Editing a minibinder against a limonene-1,2-epoxide hydrolase domain protein

The target is a limonene-1,2-epoxide hydrolase domain-containing protein from Actinomycetes.

Target sequence: MSAADEASVLDFFSCWETNEVDRMMTFFTPDAEYIDVPLPHREPGTEAIRAHIAGTLDGLTLKIETLHIGSTADGVILTERIDYIGVKGSDAPDVALPVMGVMEMQGGRIAVWRDYFDVGFLEAGLGISLR

Starting binder sequence: SFENIELTRKSKLGAEFVYTAGDAAFTFIVVLEGDRVGEIAVIEGNEDLAEEELEPGESLDELVARLKEKFADNPELVAALDQALAATKEVLAQ

Computed backbone of the complex, before any changes:
């Protein structure tokens, strides 16, 4: 299922520019986890994911550039990305954040999403505390 | 007659359809490569039933026919594949 799952992941990433939160939620399983590995973990489930995505897109802009995407033999999706993150209403440059992401897929949907990144670099670039 | 299939996601990279009829429920993920289908994945619940690439020189109708033959012992999935084919053609025509 790796090619269909890779396409779904790329499609999900493209949604971050459109602010269509309801559409973004269709990419997750009901009990999905979205984990920013260097940050405190959110509660499981799509309510926590929706709250995080909506809160993020209320204050920030995201454009995701996928540099590499692949899959393991057992169907885990792996990505290397640059996430361009800006603050709405600011004329400061976007932060170009390198991210390594892991997605565990089930039934064509994301069951677990873990992102690995330098949180200090992000905080410095955005001028905010995330911890 | 009404269709049992719903387009649940669409982009230039792919489409997702969900078929429901009585107790039967199937998900189809159609991977798009430009203006053509690159492959179709067939899912039931959390189970990945098949993923078939379009072969060189093969039409979408022929790809779906291969899937229908693979699942010939499952008449509801065969019916679902007929609706997925029609729905995919509508997506491609847009």
């Amino acid at each position: 299922m790796s090619a269909a799952d890779e396409a779904s992941v790329l499609d999900f990433f493209s949604c971050w520019e459109t602010n269509e939160v309801d559409r973004m939620m269709t990419f997750f399983t009901p009990d999905a986890e979205y984990i920013d590995v260097p940050l405190p973990h959110r509660e499981p489930g799509t309510e926590a994911i929706r709250a995080h995505i909506a809160g993020t897109l209320d204050g920030l802009t995201l454009k995701i550039e996928t540099l590499h995407i692949g899959s393991t033999a057992d169907g885990v999706i792996l990505t290397e990305r640059i996430d361009y993150i800006g603050v709405k209403g600011s004329d400061a440059p976007d932060v170009a954040l390198p991210v390594m992401g892991v997605m565990e897929m089930q039934g064509g949907r994301i069951a677990v999403w873990r992102d690995y990144f330098d949180v200090g670099f992000l905080e410095a670039g955005l001028g905010i505390s995330l911890r | 007659s009404f269709e049992n299939i719903e387009l649940t996601r669409k982009s230039k990279l792919g489409a997702e359809f969900v078929y429901t009829a009585g107790d039967a429920a199937f998900t189809f993920i159609v991977v798009l490569e430009g203006d053509r289908v690159g492959e179709i994945a067939v899912i039931e619940g959390n189970e990945d039933l098949a993923e078939e690439e379009l072969e060189p020189g093969e039409s979408l109708d022929e790809l779906v026919a291969r899937l229908k033959e693979k699942f010939a012992d499952n008449p509801e999935l065969v019916a679902a594949l007929d609706q997925a084919l029609a729905a995919t053609k509508e997506v491609l025509a847009q």

All structures and binding effects here are predicted from computer models, not measured.

Problem. The first trial is I43R+N46L. The binder's I43, on a strand, rests against the target's M1 and G107, and its loop residue N46 against the target's Q106. What does the pair do to predicted affinity?

Solution. It reduces it, so the starting design remains the running best. The model cannot place this variant reliably, and we cannot tell which edit is responsible.

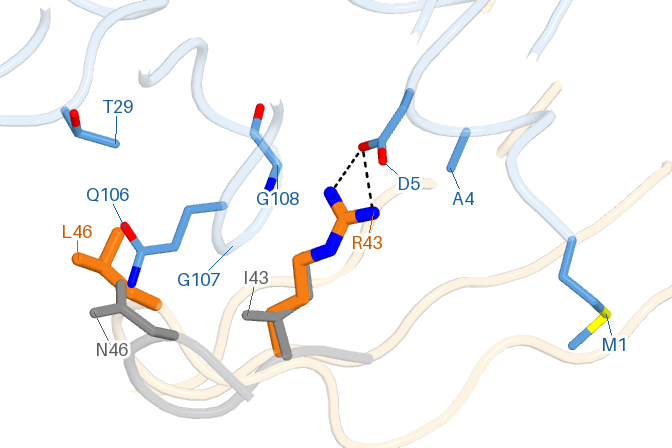
I43R+N46L near target M1, D5, Q106 and G107, with old side chains in gray, new ones in orange and target residues in blue. The close-ups each come from a single predicted structure, whose polar contacts are dashed; the description keeps to bonds found in a majority of the models.

Problem. In the binder, E39 hydrogen bonds to the backbone of target A4, while N46 touches target Q106. Does E39I+N46Y improve modelled binding, or is it a liability?

Solution. It is a severe predicted liability, and we discard it. No dependable pose emerges. Isoleucine's side chain cannot make that hydrogen bond, and tyrosine may crowd the loop, so either could be the cause.

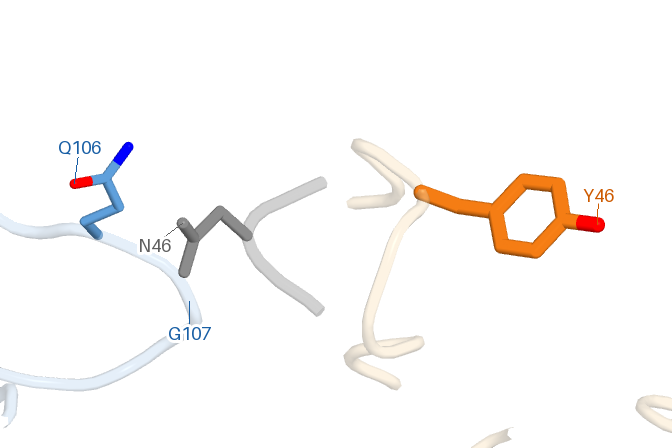
N46Y laid onto the earlier design's pose, beside target Q106 and G107.

Problem. The binder's R9 hydrogen bonds to the target's S8 and T26 backbone and lies against T26 and F27, though near the like-charged R109. Binder D48 touches target M1. Does R9V+D48V leave predicted binding intact?

Solution. No, the prediction is much poorer, and the starting design stands. The complex becomes uncertain. Valine has neither arginine's reach nor its hydrogen-bond donors, a plausible cost, but D48V could matter too.

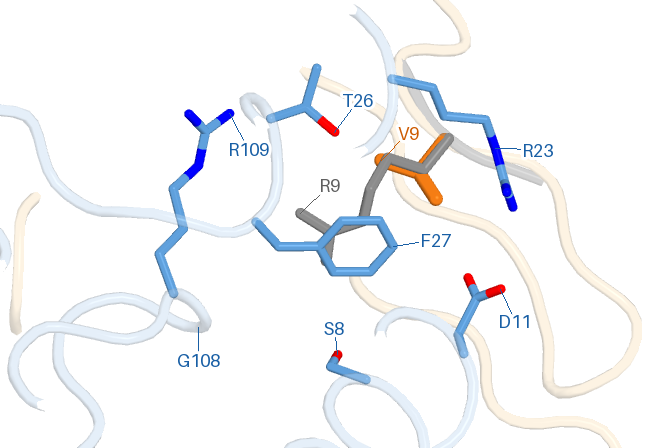
R9V laid onto the earlier design's pose, with target S8, T26, F27 and R109.

Problem. Consider I29Q+I43R. On neighbouring binder strands, I29 contacts the target's A4 and G108, and I43 its M1 and G107. What happens to computed affinity?

Solution. It rises, and this becomes the running best. Q29 still touches target A4 and adds a hydrogen bond to S8. R43 lies along target M1, G107 and G108 and forms a salt bridge with D5. The binder's R9 meanwhile loses its hold on target S8 and T26. Polar partners for the exposed D5 and S8 probably outweigh that loss, although neither edit can take sole credit.

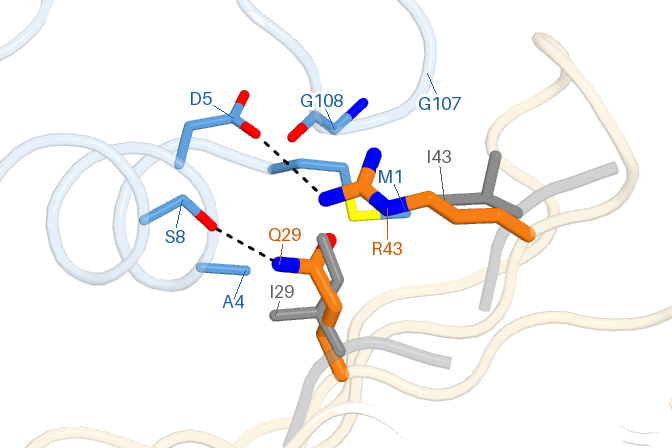
I29Q+I43R with target M1, A4, D5, S8, G107 and G108.

Problem. Binder V42 only grazes target M1, while R43 now bridges to target D5 and covers M1, G107 and G108. Is V42A+R43K expected to help or hinder?

Solution. It is predicted to hinder greatly and is dropped. The model finds no settled arrangement. Lysine keeps the charge, but may miss the reach and flat guanidinium group of arginine. Alternatively, alanine may support the strand less well than valine.

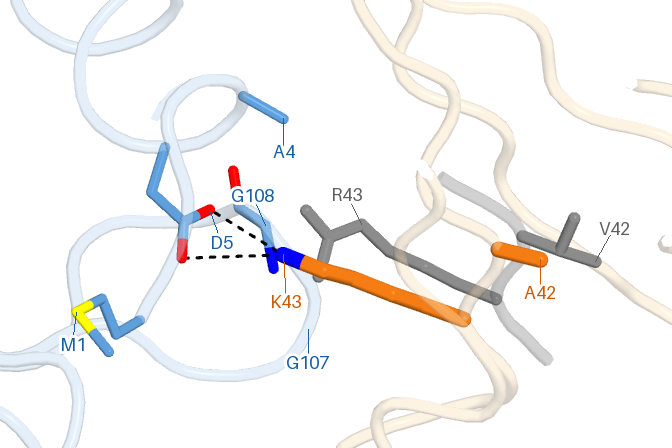
V42A+R43K near target M1, D5, G107 and G108.

Problem. The binder's S11, on its first strand, makes only light contact with target D11 in the running best. Does modelled binding survive S11R?

Solution. No, it is badly impaired in the prediction, so serine stays. Without a trustworthy pose we can only infer why. An arginine might seem a natural partner for aspartate, but it may be too large here, and it brings positive charge toward the target's R23.

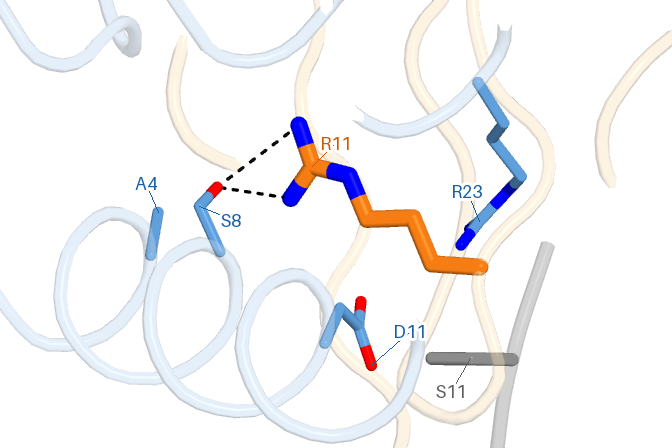
S11R with target A4, S8, D11 and R23.

Problem. Binder E39 now just brushes target A3 and A4, while binder E51 touches target M1 and hydrogen bonds to the A4 backbone. What does E39M+E51Y do to expected affinity?

Solution. Predicted affinity falls sharply, and we keep both glutamates. The variant has no reliable placement. Backbone NH groups at the start of a helix welcome a carboxylate, and removing two from beside the target's first helix may forfeit that attraction.

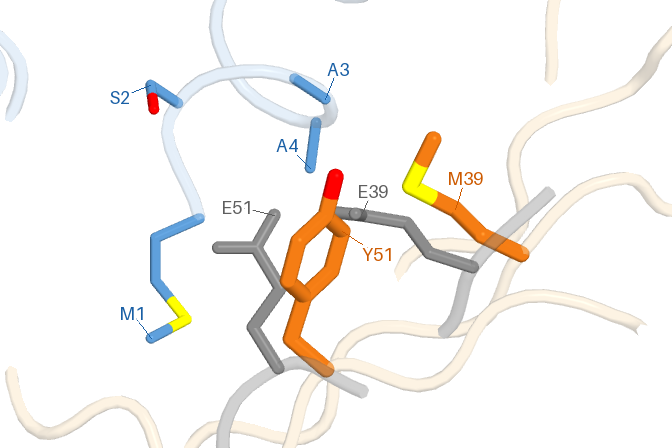
E39M+E51Y beside target M1, S2, A3 and A4.

Problem. Take Q29D+R43V. The binder's Q29 touches target A4 and hydrogen bonds to S8, and its R43 pairs with target D5 while resting on M1, G107 and G108. Is this a predicted gain or a liability?

Solution. It is a large liability in the model, and the running best holds. No convincing complex is found. Valine cannot form the salt bridge, and the shorter aspartate adds negative charge near target D5. Both could contribute.

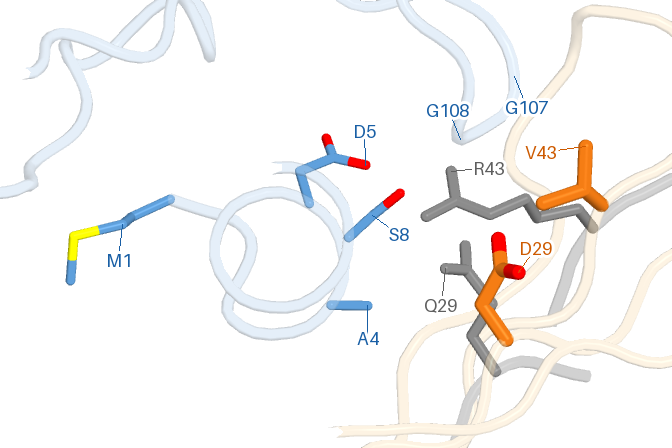
Q29D+R43V with target A4, D5, S8 and G108.

Problem. G14, on the binder's second strand, has no lasting contact with the target. Does G14L leave computed binding intact?

Solution. Yes, and it is predicted to improve it, giving a new running best. L14 settles against target A7 and S8. Binder R9 regains its hydrogen bond to target S8, while Q29 loses its own and E51 loses its bond to the target's A4 backbone. Leucine probably fills a gap over these small helix residues, and it may also steady the strand better than glycine.

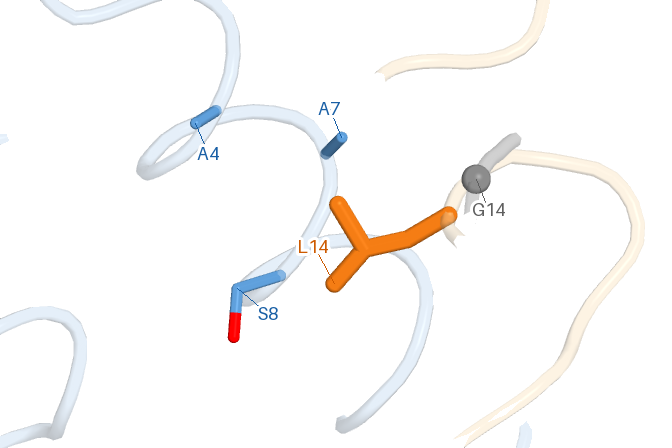
G14L with target A4, A7 and S8.

Problem. The binder's loop residue N46 still leans on target Q106. How does N46H change predicted affinity?

Solution. It lowers it, and the edit is set aside. H46 makes only glancing contact with target Q106 and G107. Its rigid, polar ring seems to fit this loop less closely than asparagine does.

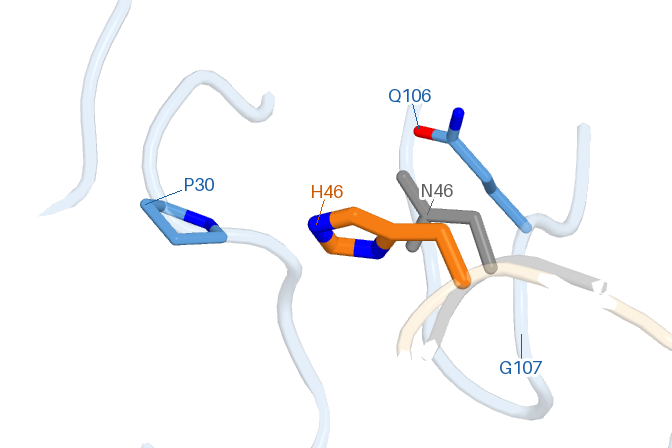
N46H near target P30, Q106 and G107.

Problem. Binder L13, in a loop, covers target A7 and L10. Binder R43 bridges to target D5 and lies over G107 and G108. Does L13P+R43Y strengthen or weaken modelled binding?

Solution. The model has it much weaker, so neither edit is kept. The pose is too uncertain to read. Proline could distort the loop and uncover a hydrophobic patch, while tyrosine offers D5 no positive charge. This trial cannot separate the two effects.

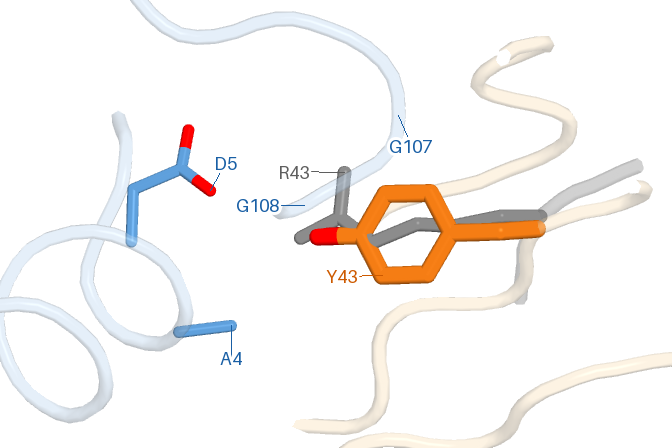
R43Y, from L13P+R43Y, with target A4, D5, G107 and G108.

Problem. The binder's L14 sits on target A7 and S8. Its E51 touches target M1 and hydrogen bonds to the backbone of M1, S2 and A3. Does L14G+E51K preserve predicted binding?

Solution. No, the computed loss is large, and the running best is unchanged. G14 has no stable contact, and K51 merely skims target M1, S2 and D5. Binder Q29 picks up contacts with target A4 and S8, while R9 lets go of S8. Since leucine helped on its own, removing it probably hurts. Lysine also cannot accept hydrogen bonds from the target's backbone as glutamate does.

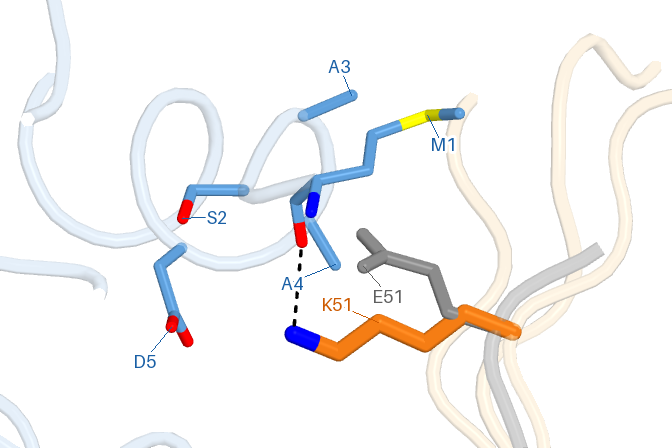
E51K, from L14G+E51K, beside target M1, S2, A3 and D5.

Problem. Now take R43E alone, at the binder position that pairs with target D5 and rests on G107 and G108. What does it do to expected affinity?

Solution. It greatly reduces predicted affinity, so arginine stays. The model no longer docks the binder reliably. Swapping a salt bridge for two neighbouring negative charges is the likely reason, and as a single edit this is direct evidence that position 43 matters.

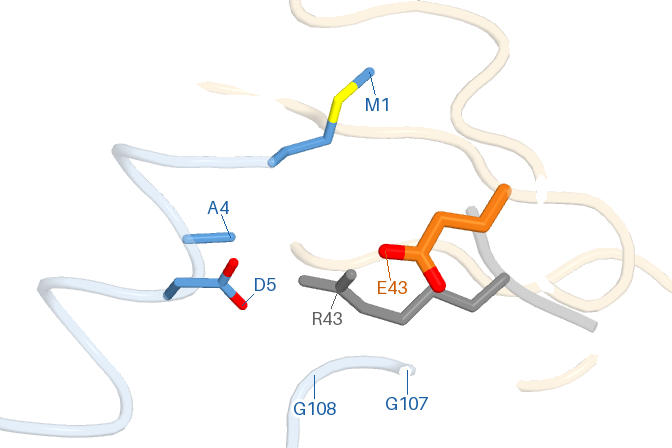
R43E with target M1, A4, D5, G107 and G108.

Problem. Binder N46 continues to touch target Q106. Is N46L, made by itself, an asset or a liability for modelled binding?

Solution. It is a predicted asset and joins the running best. L46 contacts target T29 as well as Q106, and its backbone hydrogen bonds to that of target G107. Binder E39 regains its bond to the target's A4 backbone, while E51 slips off target M1 and sits near the like-charged D5. A branched, nonpolar side chain appears to nestle between the target's loops better than histidine did.

Recall that I43R+N46L fared worse in the first trial. Both are now present, alongside Q29 and L14, so their value apparently depends on the rest of the binder.

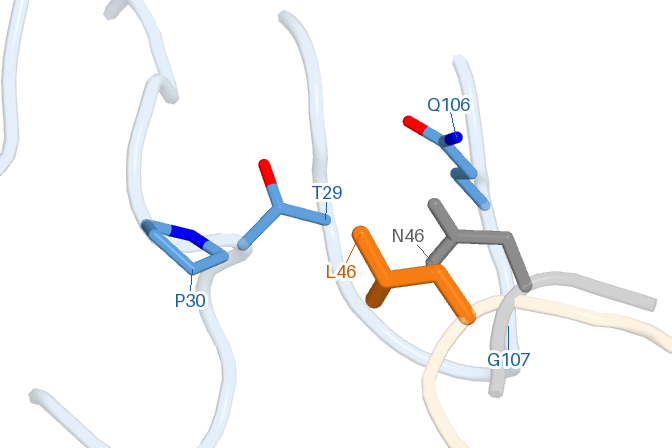
N46L with target T29, P30, Q106 and G107.

Problem. S59 lies in a binder loop and makes no regular target contact. Does S59T leave predicted binding intact?

Solution. Yes, it is essentially untouched in the model, and the edit is not adopted. T59 also stays clear of the target, so its extra methyl group presumably has nothing to engage.

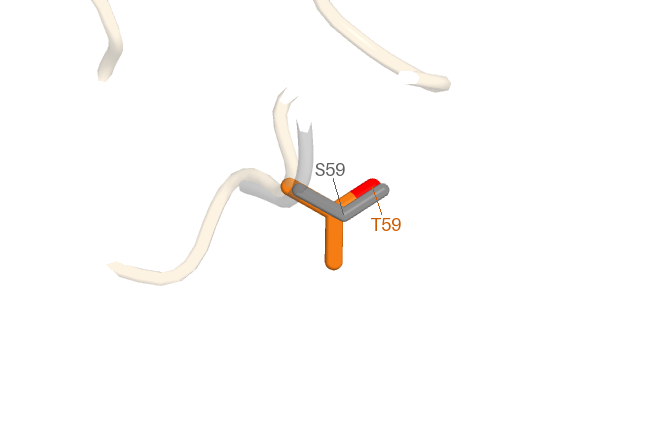
S59T, with no target residue close enough to draw.

Problem. The binder's loop residue G45 scarcely reaches target G107. What does G45E do to computed affinity?

Solution. It leaves the prediction about the same, and we retain glycine. E45 makes similarly faint contact with target G107, which suggests that the added side chain finds no partner.

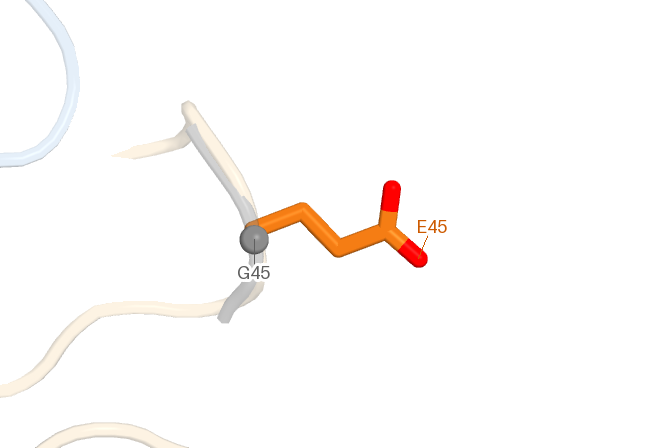
G45E, with no target residue near enough to be shown.

Problem. D61, in a binder helix, has no consistent contact with the target. Does D61E improve predicted binding, or is it a liability?

Solution. Neither; it is computed to be about neutral and is not carried forward. E61 keeps the same charge and likewise misses the target, which probably explains the result.

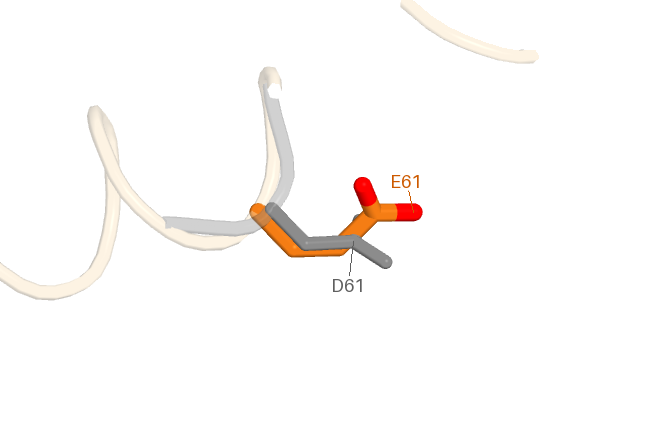
D61E, with no target residue within drawing range.

The best design overall carries G14L+I29Q+I43R+N46L. It is predicted to bind far better than the start, and its interface is modelled with confidence.

Final binder sequence: SFENIELTRKSKLLAEFVYTAGDAAFTFQVVLEGDRVGEIAVREGLEDLAEEELEPGESLDELVARLKEKFADNPELVAALDQALAATKEVLAQ

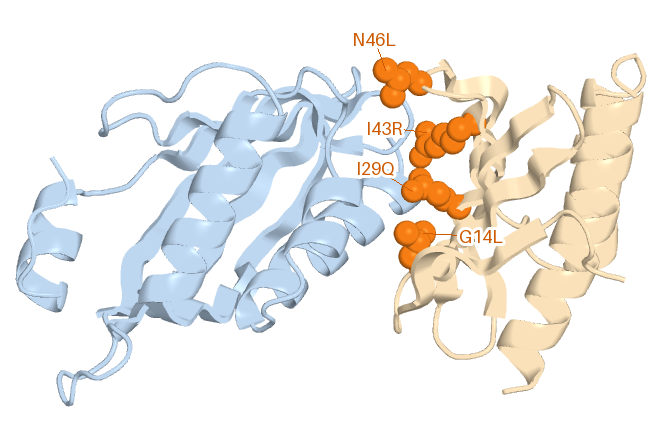
The final complex, with the target in pale blue, the binder in pale orange and the side chains that differ from the start as orange spheres.

What does this target want? The predictions favor binder strands and loops that cover its first helix and the neighbouring loops. They favor arginine at binder position 43, pairing with target D5 and lying over G107 and G108. They favor leucine at 14, over target A7 and S8, and, in this setting, leucine at 46, against target T29 and Q106. Binder L13 and V31 extend the nonpolar cover to target A3, A4 and L10.

Around these, the favored design keeps polar binder residues: R9 reaching target S8 and F27, a small S11 bonding to target D11, and E39 bonding to the target's A4 backbone. Evidence for R9, E39 and E51 is less direct, since each was changed only in a pair. Q29 also arrived in a pair and has no steady contact in the final model.

The predictions argue against an acid at binder position 43, arginine at 11 and histidine at 46. More tentatively, they discourage other replacements for R43 and removal of the glutamates beside the start of the target's helix. The edits at binder positions 45, 59 and 61, which make little or no contact, are expected to change little.